# Side-chain substitutions in a minibinder for an RRM domain-containing protein

The target is an RRM domain-containing protein from Mesangiospermae.

Target sequence: MDCVVQNYTAGNPAPVLYVKNLAKDVIADDFYYIFGSLFGSVEAAKSGLQVKLMQEGRMRGQAFLTFPSIELAHLALNRVNGYVLKGKPMIIQFGRNPLLLKLDLVHLLYNR

Starting minibinder: DEAEALIIVFKKAEKLEKIGFKLINIFFDDEDTYILQFIDKKGKEFIAALDVETGRFISIESTNGDRELVEIDDGTFVLRKIKQ

This is the structural model for those sequences.
Amino acid sequence: MDCVVQNYTAGNPAPVLYVKNLAKDVIADDFYYIFGSLFGSVEAAKSGLQVKLMQEGRMRGQAFLTFPSIELAHLALNRVNGYVLKGKPMIIQFGRNPLLLKLDLVHLLYNR
Amino acid sequence: DEAEALIIVFKKAEKLEKIGFKLINIFFDDEDTYILQFIDKKGKEFIAALDVETGRFISIESTNGDRELVEIDDGTFVLRKIKQ
């Protein structure tokens, strides 16, 4: 059992990164430019990367980035976590699979 | 502690799952706040902020910004339009 990624791929939807601490003037294009080289070009990023940027309400300054593969999401996270975008460092993390997290919770409770 | 927080997360998520939502991702925000990604029966995506200290949803909003779900009582929700 090497890593959670192998177990995770069996049942998870598309990999999603949660981004917070975004500057007010960040726009979706900023992400396409940041990740263009991972996709091969900015145009490829626009086609393959789904950006859901929360621009109002309590979630303002947060975004959800859906990648076409878990491998690409890993590369993106490692490349840009803590990257300063328009004056503010981005804080980025993977989503957690609810089923796997429930299993982890069961183990945590038994090992107490 | 994380185990106590996750118990609350899954307990509150179950309230939405009983009305047809599906929990598909969990993110940690900070301190006492978790972010939960749901999809409703029609495939519409919602993001919920849950305060695990109070056990209450802070907000539940569609990702395209046109809808919110308001918890008016524990486990009772009202769907509302968000303007413009």

All structures and binding effects described here are computed predictions, not experimental measurements.

1. The starting minibinder serves as the first template, and the substitution is Asp30 to Ser, in its first strand. The aspartate only grazes target Lys20. Predicted affinity is essentially unchanged, and the template is kept. Serine makes no consistent contact with the target, which suggests that the aspartate contributes little in this setting.

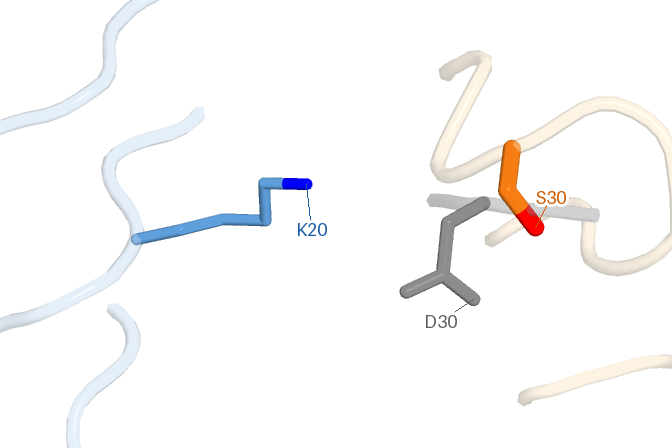
Asp30 to Ser beside target Lys20, with the old side chain in gray, the new one in orange and target residues in blue. Throughout, dashed lines are the polar contacts of just the one model drawn; only those that persist from model to model count as bonds in the text.

2. Ile26 to Ala shortens a first-strand residue that rests against target Pro98 and Leu101 and shares a backbone hydrogen bond with target Arg96. Predicted affinity falls, so isoleucine stays. Alanine keeps the hydrogen bond but loses both nonpolar contacts. Binder Phe10 also parts from target Leu105, although binder Glu2 and Ala3 now reach target Leu108. A methyl group is probably too small to fill the space against the target helix.

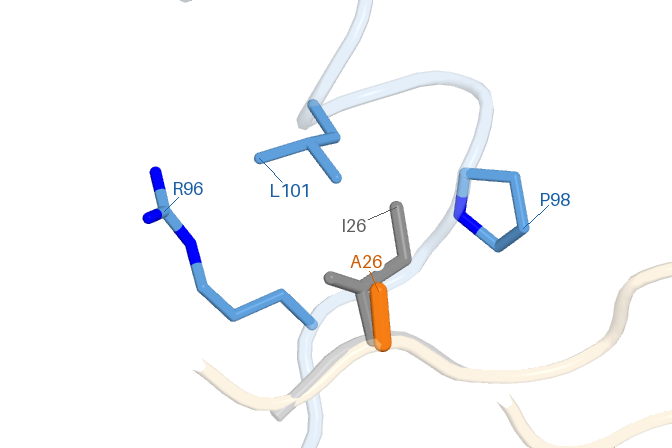
Ile26 to Ala, with target Arg96, Pro98 and Leu101.

3. In the binder's first helix, Ile7 to Glu places a charge where isoleucine touches target Leu105. Predicted affinity holds level, and the template stands. Glutamate contacts both Leu105 and Leu109 of the target, perhaps through its methylene groups. Elsewhere, binder Phe27 gains target Gln93, and binder Asp29 loses its hydrogen bond to target Tyr18.

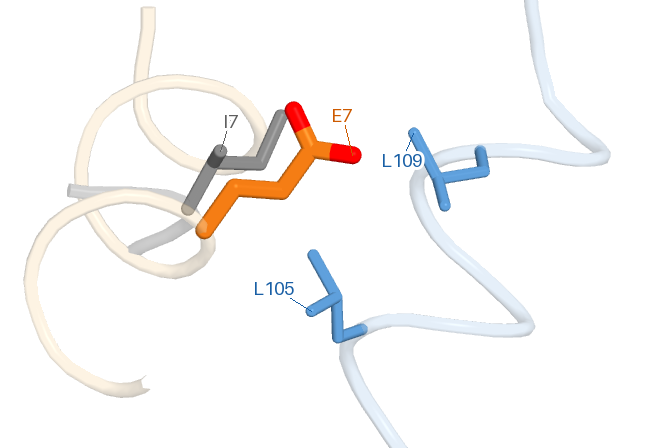
Ile7 to Glu, with target Leu105 and Leu109.

4. Phe10 to Gln, in the same helix, removes a ring that lies against target Pro98, Leu101, Lys102 and Leu105. The result is a fall in predicted affinity, and the variant is set aside. Of these partners, glutamine retains only Lys102 and Leu105, while binder Ala3 picks up target Leu108. Reduced nonpolar contact at position 10 accompanies the decline but does not establish its cause.

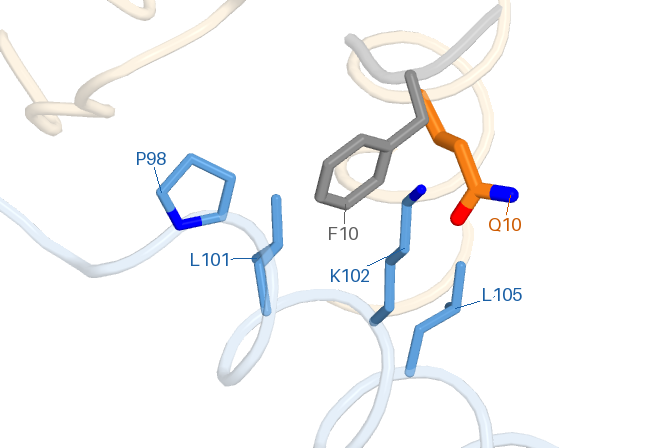
Phe10 to Gln, with target Pro98, Leu101, Lys102 and Leu105.

5. Ala49 to Met lengthens a third-strand side chain that scarcely reaches the target loop residues Arg58 and Met59. With no appreciable change in predicted affinity, alanine is retained. Methionine does settle against both residues, so fuller contact at this spot appears to bring no net benefit.

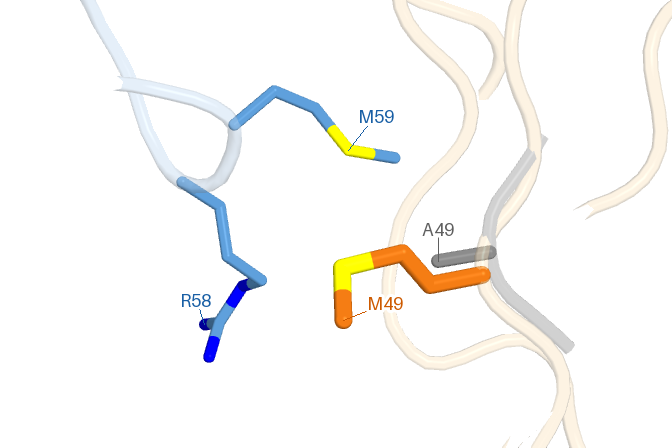
Ala49 to Met, with target Arg58 and Met59.

6. In the binder's second strand, Gln37 to Met replaces an amide in marginal contact with target Val16. Predicted affinity rises, and the variant becomes the template. Methionine lies against target Phe64, which binder Phe27, Ile35 and Ile47 also contact. A flexible, nonpolar side chain probably suits this aromatic part of the target sheet better than an amide, which is costly to remove from water.

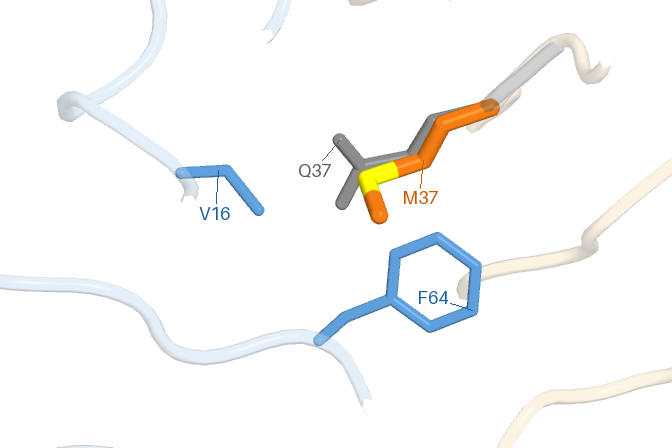
Gln37 to Met, with target Val16 and Phe64.

7. This variant combines Ile26 to Val with Ile47 to Leu. The Ile26 side chain touches target Pro98 and Leu101, while Ile47, in the third strand, touches target Met59 and Phe64. Predicted affinity stays about the same, and neither substitution is adopted. Valine keeps Leu101 and the backbone bond to target Arg96 but gives up Pro98. Leucine keeps both partners and adds target Met54. That gain may be offset nearby, as binder Phe27 loses target Phe94 and binder Ile35 loses target Phe64.

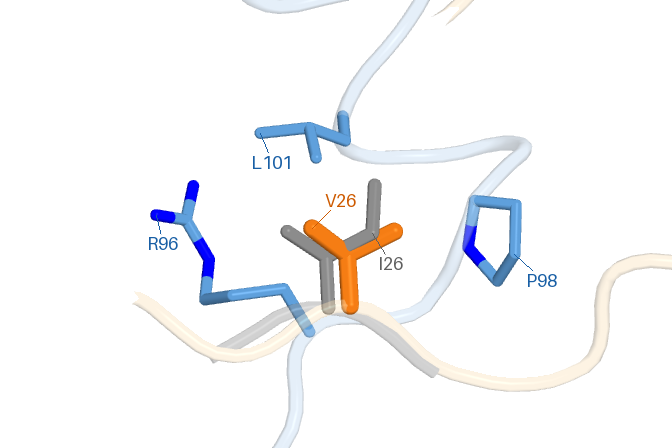
Ile26 to Val, with target Arg96, Pro98 and Leu101.

8. Ile26 to Val is next made alone, trimming one carbon from the side chain that meets target Pro98 and Leu101. The variant matches the template in predicted affinity and does not replace it. Valine again holds target Arg96 and Leu101 without Pro98, and binder Glu2 and Ala3 reach target Leu108. Comparison with alanine suggests that Leu101 is the more important side-chain partner at this position.

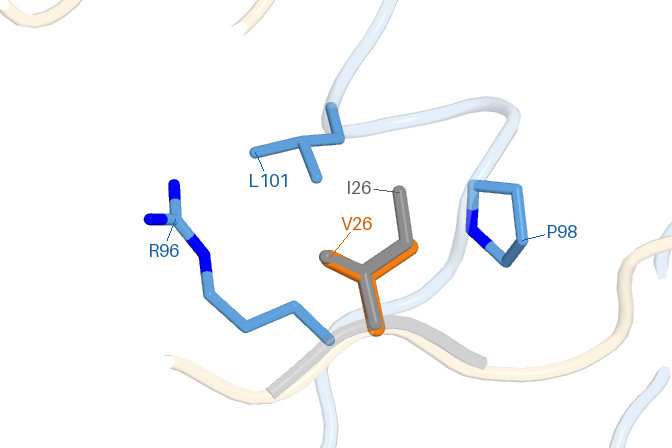
Ile26 to Val as a single substitution, with target Arg96, Pro98 and Leu101.

9. Ile7 to Leu moves the branch point of a side chain that, in the present template, touches target Leu105 and Leu109. Predicted affinity neither rises nor falls appreciably, and isoleucine remains. Leucine reaches only Leu105, implying that the Leu109 contact is dispensable.

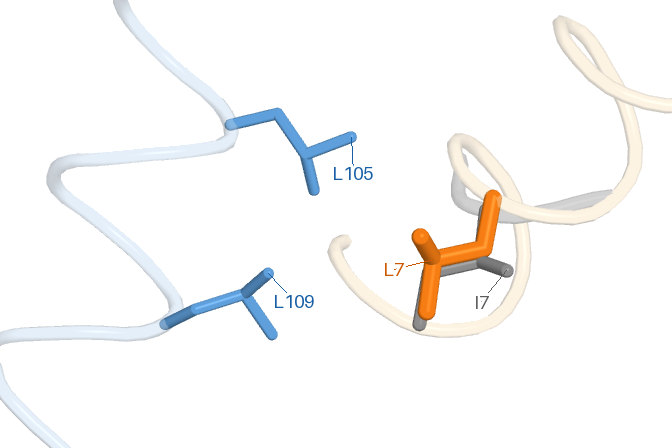
Ile7 to Leu, with target Leu105 and Leu109.

10. Ser59 to Asp and Glu61 to Arg are made together in the binder's fourth strand. The serine rests on target Arg58, and the glutamate only skims target Met54 and the loop from Glu56 to Met59. Predicted affinity rises, and both substitutions enter the template. Asp59 stays against Arg58 and adds a hydrogen bond to its backbone, while Arg61 lies along Glu56 and Gly57. Binder Ile47 also gains target Met54, and binder Glu2 gains target Leu108. Each new side chain sits by an oppositely charged target residue, so charge complementarity may help, although neither forms a salt bridge. Their separate contributions are unresolved.

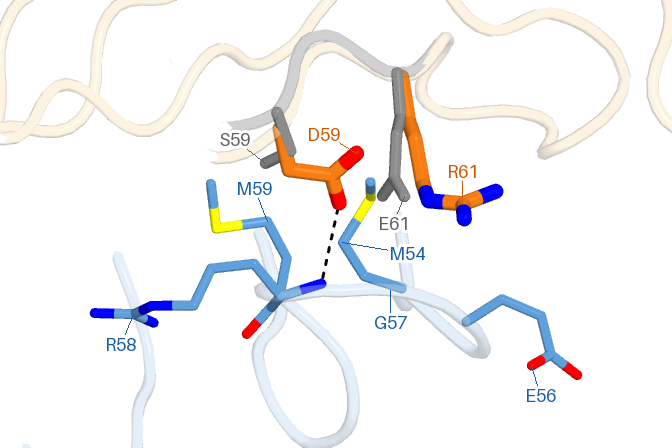
Glu61 to Arg and Ser59 to Asp, with target Met54, Glu56, Gly57, Arg58 and Met59.

11. Phe28 to Gln alters a first-strand residue whose backbone forms a hydrogen bond to target Gln93. A rise in predicted affinity follows, and glutamine is carried forward. The hydrogen bond persists and the side chain gains no partner, though a salt bridge appears between binder Glu2 and target Arg96. The local contacts do not explain the gain; possibly a polar group is better suited than a ring that finds no target surface to cover.

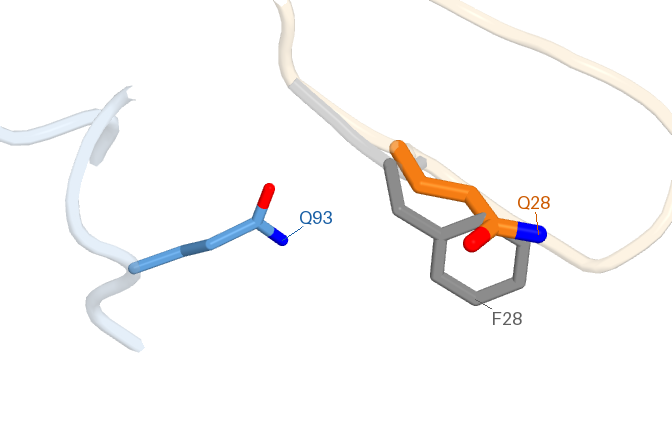
Phe28 to Gln, with target Gln93.

12. Ile24 to Val, also in the first strand, shortens a residue that just brushes target Pro98. Predicted affinity is little altered, and the template is kept. Valine has only glancing contact with target Pro13 and Pro98, consistent with a position at the margin of the interface.

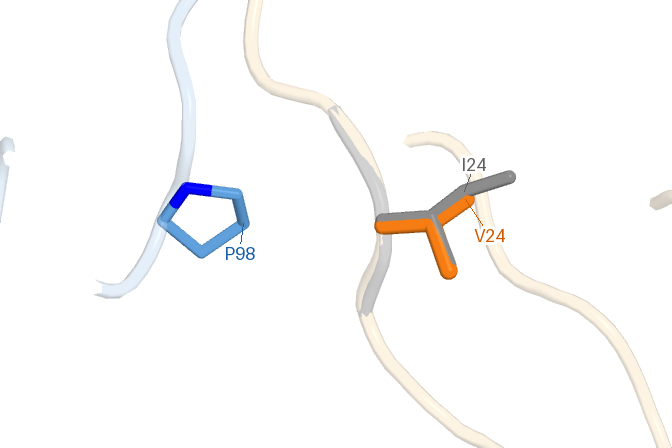
Ile24 to Val, with target Pro98.

13. Phe10 to Leu is paired with Thr63 to Ser. The ring spans target Pro98, Leu101, Lys102 and Leu105, and the threonine, in a binder loop, touches target Lys52 and Met54. Predicted affinity falls, and both substitutions are dropped. Leucine keeps only Leu101 and Lys102, and serine only Lys52, against which binder Glu45 now also rests. Thinner contact at either site could be responsible, but the pair does not show which.

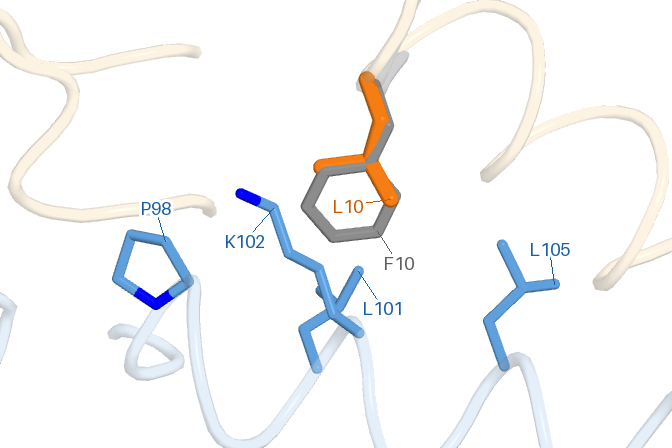
Phe10 to Leu, with target Pro98, Leu101, Lys102 and Leu105.

14. Phe10 to Asp puts a short acid in place of the ring that covers the target helix from Pro98 to Leu105. Predicted affinity remains comparable, and phenylalanine stays in the template. Aspartate touches target Leu101 and forms a salt bridge with target Lys102. Other contacts shift as well: binder Asp29 gains a hydrogen bond to target Gln62, for example, and binder Met37 loses target Val16. The new polar interactions may make up for whatever the ring contributes.

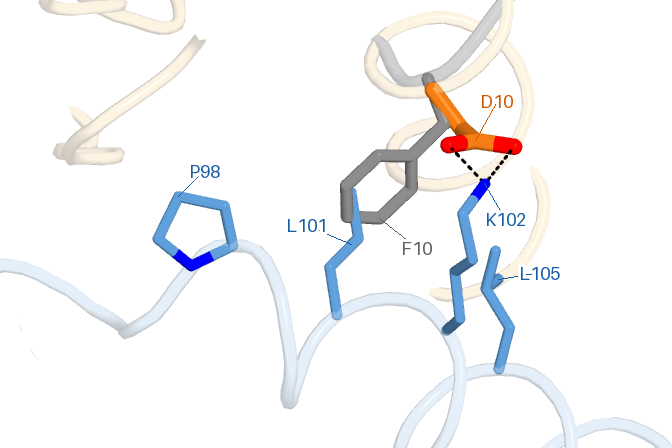
Phe10 to Asp, with target Pro98, Leu101, Lys102 and Leu105.

15. In the fourth strand, Ile58 to Lys replaces a nonpolar side chain that leans on target Arg58. No clear change in predicted affinity results, and the substitution is not taken up. Lysine preserves the contact while bringing two positive charges close together. Its flexibility and the surrounding water may soften the repulsion.

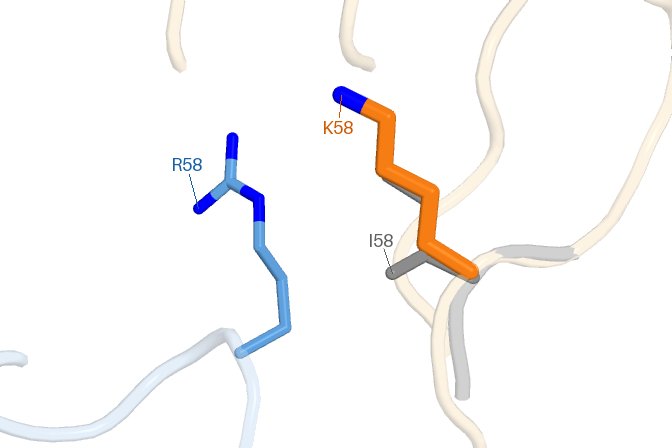
Binder Ile58 to Lys, with target Arg58.

16. Leu6 to Val and Ile7 to Met change neighbors in the first helix. Leu6 touches target Leu101 and Leu105, and Ile7 touches target Leu105 and Leu109. Predicted affinity is steady, leaving the template as it is. Each new residue keeps its predecessor's partners, suggesting that this leucine-rich surface accepts nonpolar side chains of several shapes.

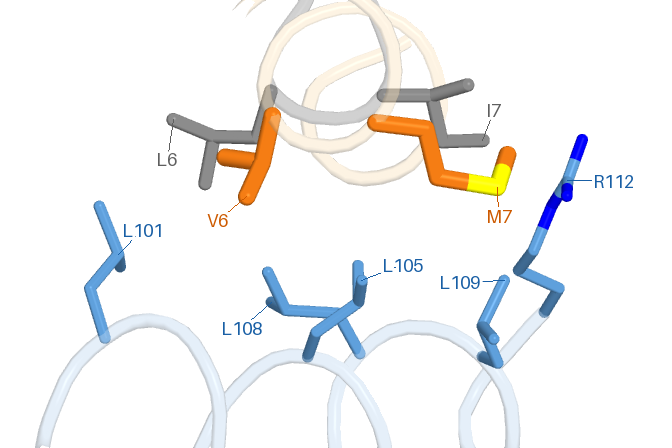
Leu6 to Val and Ile7 to Met, with target Leu101, Leu105, Leu108, Leu109 and Arg112.

17. Phe10 to Val introduces a small, branched side chain where the ring meets target Pro98, Leu101, Lys102 and Leu105. Predicted affinity is about equal to that of the template, which is retained. Valine touches only Lys102. It thus keeps less contact than glutamine and lacks the salt bridge of aspartate, yet carries no evident penalty. Contacts alone do not explain the pattern at position 10, and the glutamine variant belongs to an earlier template, which further limits the comparison.

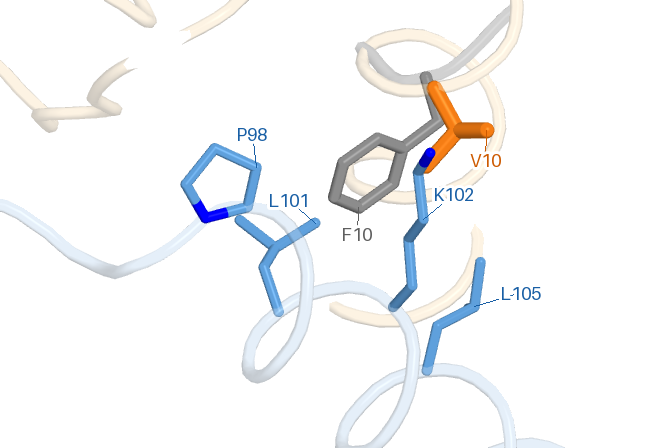
Phe10 to Val, with target Pro98, Leu101, Lys102 and Leu105.

The best design overall is variant 11, which carries Phe28 to Gln, Gln37 to Met, Ser59 to Asp and Glu61 to Arg. Its predicted affinity is far higher than that of the starting minibinder, and its interface is modelled with confidence.

Final minibinder: DEAEALIIVFKKAEKLEKIGFKLINIFQDDEDTYILMFIDKKGKEFIAALDVETGRFIDIRSTNGDRELVEIDDGTFVLRKIKQ

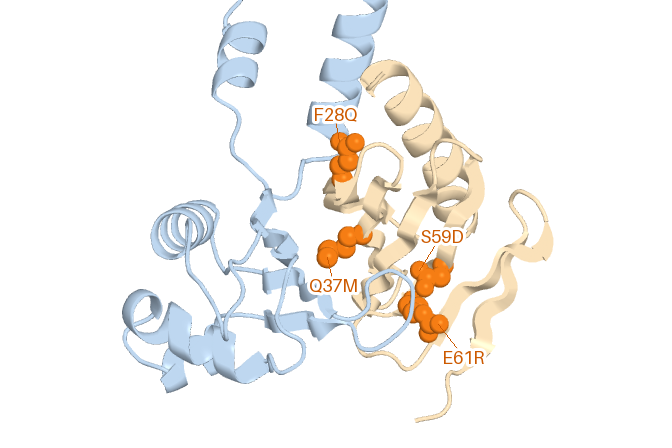
The final complex, with the target in pale blue, the binder in pale orange and the side chains that differ from the start as orange spheres.

On the target sheet, the predictions favor a nonpolar cover over Val16, Tyr18, Met54 and Phe64, supplied by binder Phe27, Ile35, Met37 and Ile47. Methionine is preferred to glutamine at position 37. The binder's first strand adds backbone hydrogen bonds from position 26 to target Arg96 and from position 28 to target Gln93. Position 26 calls for a side chain that reaches target Leu101, such as isoleucine or valine, whereas position 28 does better with glutamine than with phenylalanine.

Around this center, the predictions favor complementary charges. Binder Asp59 and Arg61, tested only as a pair, face the target loop from Glu56 to Arg58. In the final model, salt bridges join binder Glu2 to target Arg96, binder Asp29 to target Lys20 and Arg58, binder Asp30 to target Arg58, and binder Glu45 to target Lys52.

The target helix is met by binder positions 6, 7 and 10, which tolerate several side chains, although no replacement tried improves on leucine, isoleucine and phenylalanine there. The predictions argue against alanine at position 26, glutamine at position 10, and leucine at position 10 combined with serine at position 63.